Researcher: The target is the CS domain of rat dynein axonemal assembly factor 4.

Target sequence: VRVSEFSWQQTPAALFLSLPLRGVCVRDADVFCGESYLKVNFPPFLFEVFLYAPIDDGKSKAKIGNDTILFTLYKKEPVLWESLS

Starting minibinder: NSEEEEFEGEYEIEFINGLSEEEVEEIISLIRKEFPNSPMYIKRTLDYYYDKGGPQPYIRYTVFVKGKIYNLVIQ

Predicted complex (target, then binder):
């Protein structure tokens, strides 16, 4: 099941995205962060987004736990995005 | 189950993409040196990410040690 419940905020330089894990254990969540794509596979749920512009995946981070995953994504071009994807 | 409880709490994930198998081995060695007295758990997964060319296969080594998760991706 694809999920649409999440929040995000931004500055010119960064994006902050919060996704509830819906009771799925950290061990069972698979996280991928690329330059233009995020995926969190936490069966039976899936979160997937094609990003509006490239990020620096090597500098980007996530924290997972407390029924949440929090992404801090650093933009390659520091401008405000019109949308997340 | 006490093993499941080892993953409770908050973990910081570092993303390191674009690696070769040799580079993964080097990074795991460096992690062992940084945390020489901590248990380390390594999971290998074959998965897919999506770009303009469609689904792209990749191999991920997920290394759990001392409140950190290292996502090491070969593609």
């Amino acid at each position: 099941v694809r999920v649409s419940e999440f929040s995000w905020q931004q500055t010119p330089a960064a994006l902050f995205l919060s996704l509830p894990l819906r009771g799925v254990c950290v061990r069972d969540a698979d996280v991928f962060c690329g330059e233009s794509y995020l995926k969190v596979n936490f069966p039976p749920f899936l979160f997937e987004v094609f990003l509006y512009a490239p990020i620096d995946d090597g500098k980007s981070k996530a924290k997972i736990g407390n029924d949440t995953i929090l992404f801090t994504l650093y933009k390659k071009e520091p401008v405000l995005w019109e949308s997340l994807s | 189950n006490s093993e499941e409880e080892e993953f409770e709490g908050e973990y910081e994930i570092e993303f390191i993409n674009g690696l070769s198998e040799e580079e993964v081995e080097e990074i795991i060695s460096l992690i062992r040196k940084e945390f020489p007295n901590s248990p380390m758990y390594i999971k290998r997964t074959l998965d897919y990410y999506y770009d303009k060319g469609g689904p792209q296969p990749y191999i991920r080594y997920t290394v759990f040690v001392k409140g950190k998760i290292y996502n090491l991706v070969i593609q």

All structures and binding effects here are model predictions, not experimental findings.

The first step is F7→D in the binder. What happens?

Modeller: Computed binding hardly moves, so F7 stays. This loop phenylalanine rests against target R27, whereas aspartate finds no lasting partner. Binder Y41 picks up R27 and binder G9 forms a backbone hydrogen bond with target N66, which may compensate.

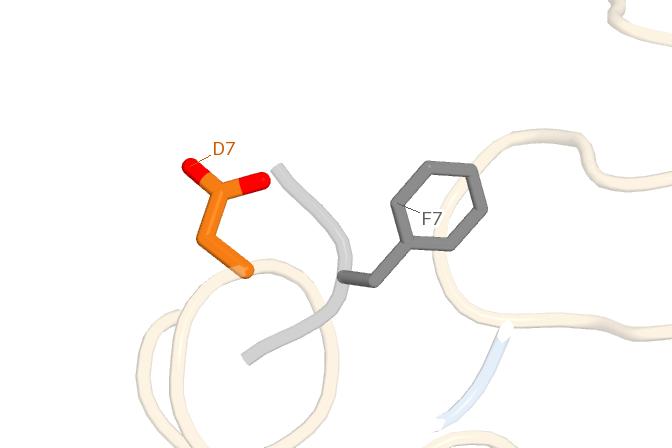
F7→D with the old binder laid onto the new pose, the old side chain gray and the new orange; target residues, blue in close-ups, are too distant to appear. Throughout, dashed lines are the polar contacts of just the one model drawn; a bond that most other predictions lack is treated as absent in the text.

Researcher: What about N71→V?

Modeller: It is predicted to be harmless but no help, and is not kept. On the binder's fourth strand, asparagine hydrogen-bonds to the backbone of target V31. Valine lacks a polar side chain and only grazes V31, suggesting that the bond is dispensable.

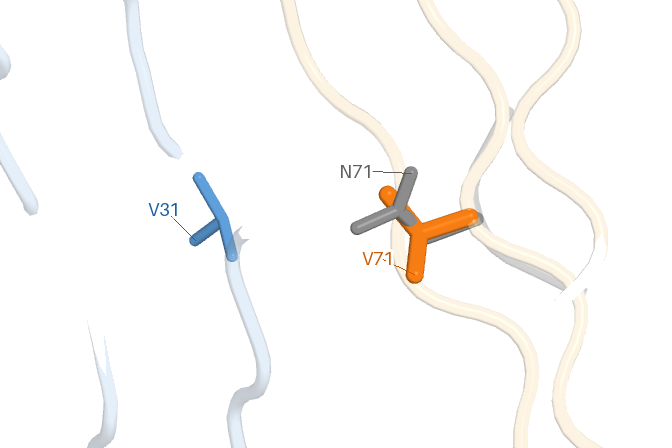
N71→V beside target V31.

Researcher: And G53→S + G67→N?

Modeller: That gives a predicted gain and becomes the best design so far. Neither loop position holds on to the target, before or after. Binder Y11 gains contact with target V26 while binder F7 leaves target R27, but these shifts do not clearly explain the gain.

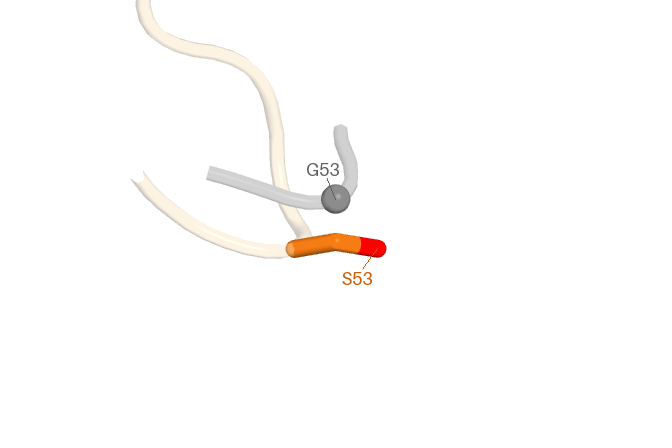
G53→S, with no target residue near enough to draw.

Researcher: What does R44→K do on that background?

Modeller: The predicted effect is neutral, so it is set aside. Both side chains are positive, and neither steadily reaches the target from this spot on the binder's second strand.

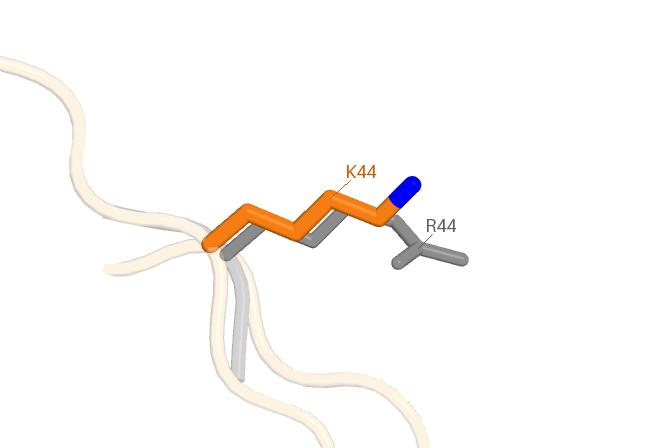
R44→K, with no target residue within drawing range.

Researcher: And combined, as R44→K + L46→S?

Modeller: Computed binding stays about level, and the pair is not retained. Binder position 46, on the same strand, has no lasting target contact as either greasy leucine or small, polar serine.

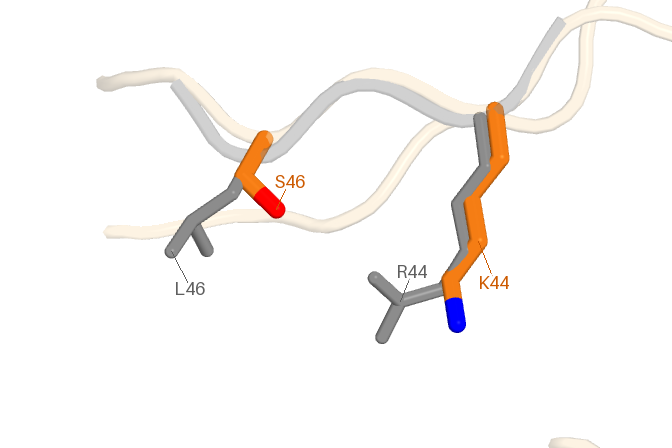
R44→K + L46→S, with no target residue close enough to show.

Researcher: How does N17→T + Y48→W fare?

Modeller: It brings a large predicted loss and is dropped. On the binder's first strand, N17 hydrogen-bonds to target D57 and the backbone of target C33; the shorter, branched threonine does neither. Binder residue 48 keeps its backbone hydrogen bond to target K39. The missing bonds are a plausible cause, though the tryptophan may also contribute.

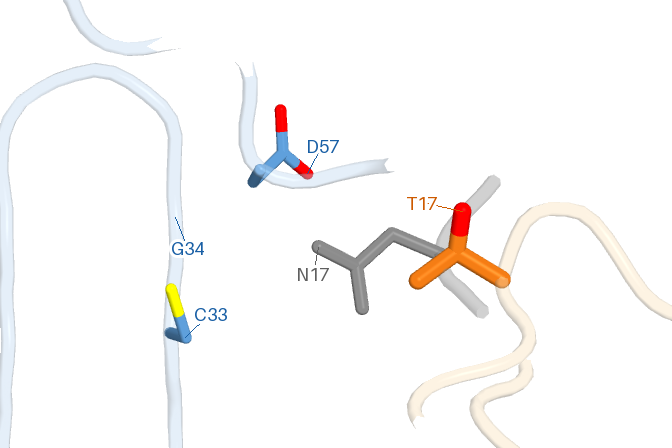
N17→T with target C33, G34 and D57.

Researcher: What comes of E8→Y + Y49→I?

Modeller: Little change is predicted, so neither is kept. In the binder's loop, E8 only brushes target N66, while tyrosine lies against both N66 and C25. Isoleucine at binder position 49 preserves the contacts with target F32 and Y37, so those rings may accept a nonaromatic hydrophobic partner.

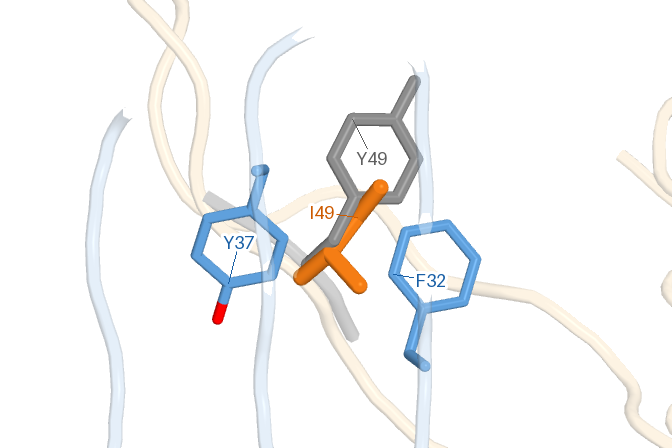
Y49→I with target F32 and Y37.

Researcher: What about R60→N?

Modeller: Computed binding goes up sharply, making this the best design so far. Arginine on the binder's third strand lies against target D30 and forms a salt bridge with it. Asparagine gives that up and just skims target V31, while binder K43 gains a hydrogen bond to the backbone of target A29. Since K43 already pairs with D30 in the starting design, a second long, positive side chain may crowd the site more than it helps.

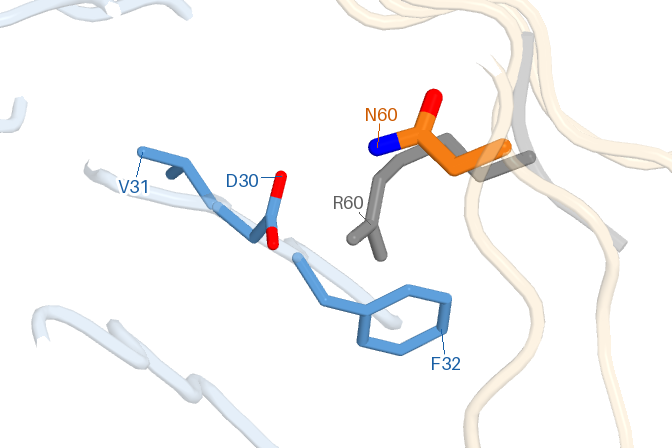
R60→N with target D30, V31 and F32.

Researcher: From there, what does N17→K + T45→S do?

Modeller: The pair is predicted to be harmless, without enough benefit to keep. Lysine preserves the bond to the backbone of target C33 and replaces the hydrogen bond to target D57 with a salt bridge. Serine hydrogen-bonds to target D30, which threonine rests against. Both positions keep their partners, which may explain the tolerance.

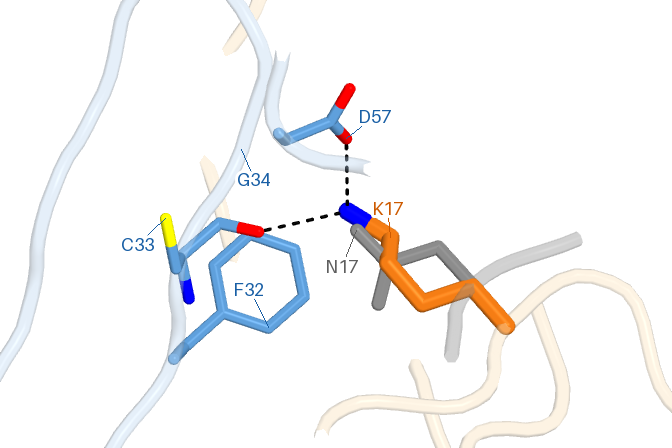
N17→K with target F32, C33, G34 and D57.

Researcher: And K33→E + N71→I?

Modeller: There is no clear predicted gain or loss, and the design stays as it is. The charge reversal sits in the binder's helix, without steady target contact. Isoleucine loses N71's bond to the backbone of target V31, but binder N60 now bonds to that backbone.

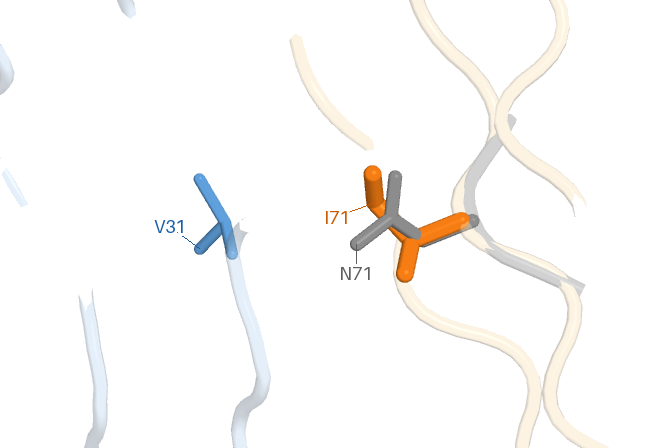
N71→I beside target V31.

Researcher: How does E10→Y + Y41→Q turn out?

Modeller: The predicted effect is negative, so both are discarded. Tyrosine extends the binder loop's contact from target K63 to I64, G65 and L70 as well. However, glutamine scarcely reaches target R27, which Y41 leans on, and binder F64 loses R27 too. Binder Y11 and K43 also let go of target V26 and A29, respectively. Loosening that region may outweigh the added contacts.

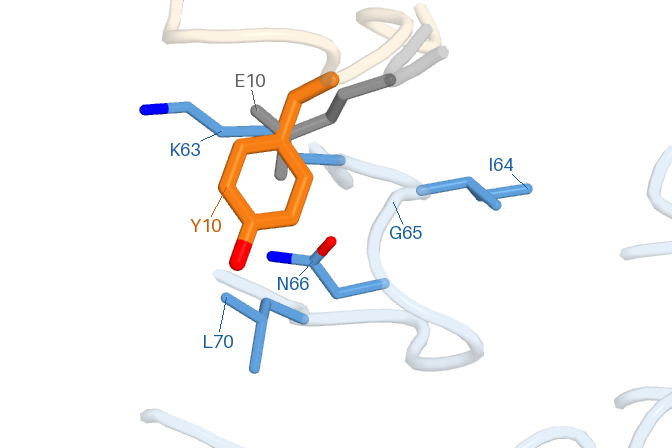
E10→Y with target K63, I64, G65, N66 and L70.

Researcher: What about F15→Y + Y50→S?

Modeller: This step is predicted to destabilize the complex greatly and is rejected. Tyrosine keeps F15's target neighbours, V31, C33, S60, K61, A62 and F71, but brings a hydroxyl into a largely nonpolar site. Serine trades Y50's contacts with target Y37 and F50 for a hydrogen bond to target E48. Either burying a hydroxyl or uncovering those rings could be costly.

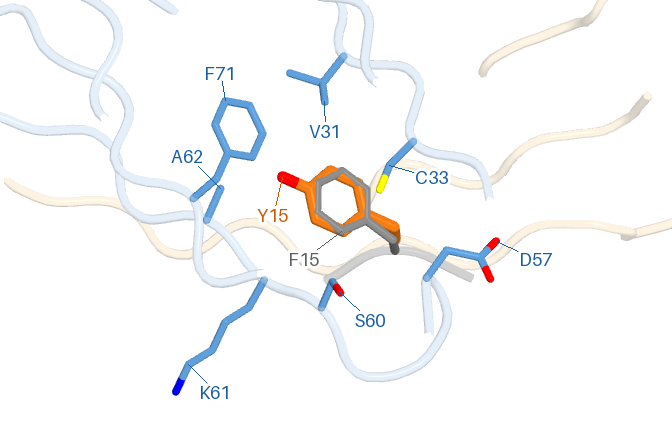
F15→Y with target V31, C33, D57, S60, K61, A62 and F71.

Researcher: And Y50→R + Q75→V?

Modeller: Computed binding goes down, and neither mutation is carried forward. Arginine still lies against target Y37 and F50 and adds a salt bridge to target E48, but it approaches the positive target R2. Valine loses Q75's faint contact with target F32, and binder Y41 and F64 leave target R27. Repulsion or these losses may outweigh the salt bridge.

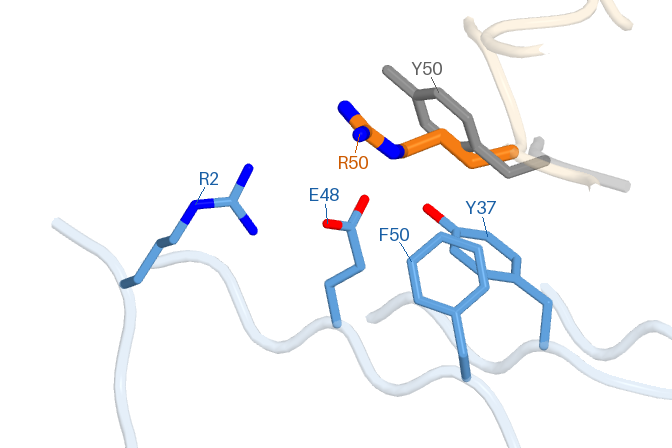
Y50→R with target R2, Y37, E48 and F50.

Researcher: What does N71→V do now that the binder has N60?

Modeller: Its predicted effect is again neutral, so N71 remains. The hydrogen bond to target V31 disappears as before, and new contacts from binder E6 to target N66 and D67 bring no clear net benefit.

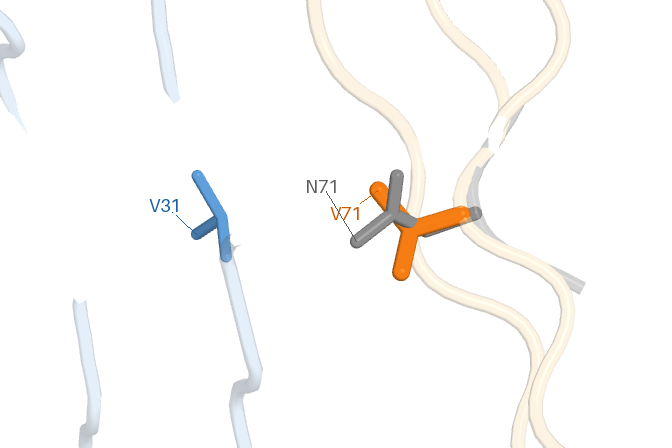
N71→V next to target V31.

Researcher: How about F15→S + Y50→F?

Modeller: It is predicted to be very harmful and is dropped. The binder cannot be placed reliably on the target, so its new contacts are unknown. Serine would leave F15's hydrophobic site mostly empty, whereas phenylalanine retains a ring for target Y37 and F50. Chemistry casts more suspicion on F15→S, but the mutations are not separated.

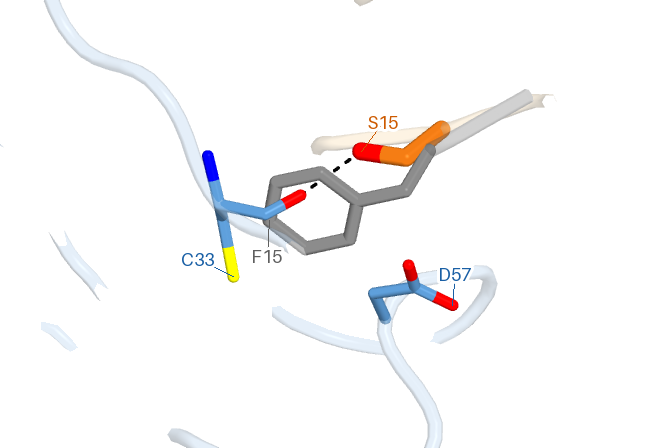
F15→S with the old binder laid onto the new pose, showing target C33 and D57.

Researcher: What happens with Y50→V + N60→Y?

Modeller: Computed binding goes down steeply, so the best design so far stands. Valine still touches target Y37 and F50, though it offers less surface. Tyrosine at binder position 60 presses on target D30, where asparagine only skims target V31, and binder contacts with target V26, R27 and A29 vanish. Renewed crowding, the missing ring at binder position 50, or both could be responsible.

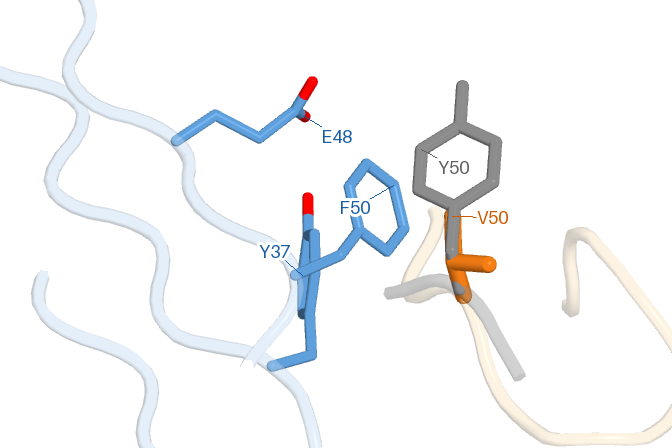
Y50→V with target Y37, E48 and F50.

Researcher: And R44→K + N60→A?

Modeller: The pair is predicted to stabilize the complex and is kept. Neither new side chain steadily touches the target. Binder T45 gains a hydrogen bond to target D30, while binder K43 loses its bond to target A29. R44→K alone is neutral on an earlier background, which hints that shrinking residue 60 helps, perhaps by leaving room around D30, although N60→A is not tested alone.

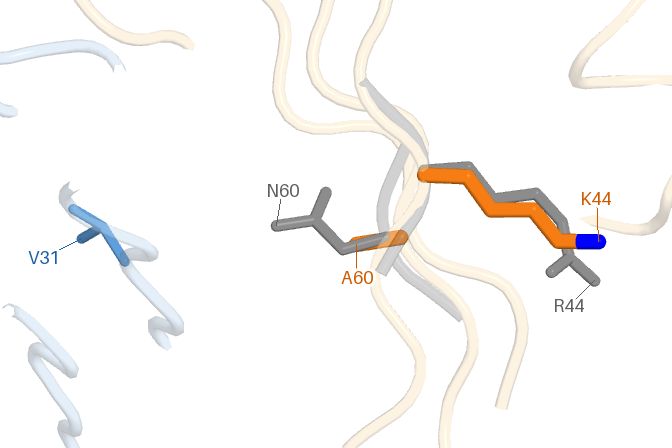
R44→K + N60→A, with target V31.

Researcher: Which design is best overall?

Modeller: That one, carrying R44→K + G53→S + R60→A + G67→N. It shows a large predicted gain over the start, with a confidently modelled interface.

Final sequence: NSEEEEFEGEYEIEFINGLSEEEVEEIISLIRKEFPNSPMYIKKTLDYYYDKSGPQPYIAYTVFVKNKIYNLVIQ

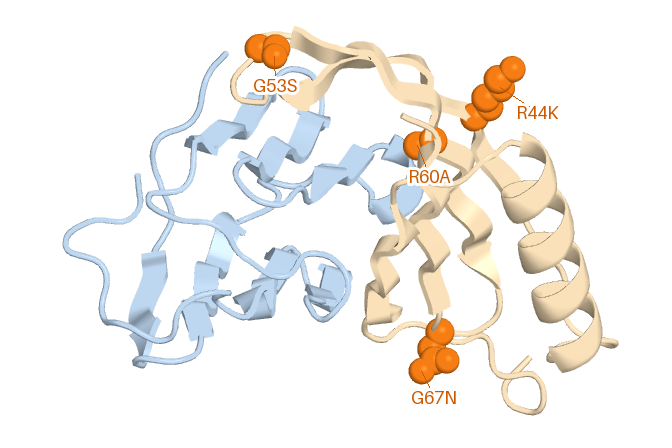
The whole final complex, with the target pale blue, the binder pale orange and side chains that differ from the start as orange spheres.

Researcher: What does this target want from a binder?

Modeller: The predictions favor a strand that pairs with the target's backbone, binder Y11 with target I64 and binder I13 with target A62. On that strand, they favor phenylalanine at 15 for the hydrophobic site, and a polar side chain at 17, asparagine or lysine, that reaches target C33 and D57.

Binder Y49, Y50 and Y58 cover the target's aromatic patch of F32, Y37 and F50, while binder Y41 and F64 lie against target R27. Charges are matched, binder K43 to target D30 and binder D47 to target K39. Binder position 60 appears best small, and position 71 tolerates losing its hydrogen bond.

The predictions disfavor bulk at binder position 60, even when it supplies a salt bridge. They also caution against replacing binder F15, Y41 or Y50, or losing the bonds at 17, though that evidence comes from paired mutations.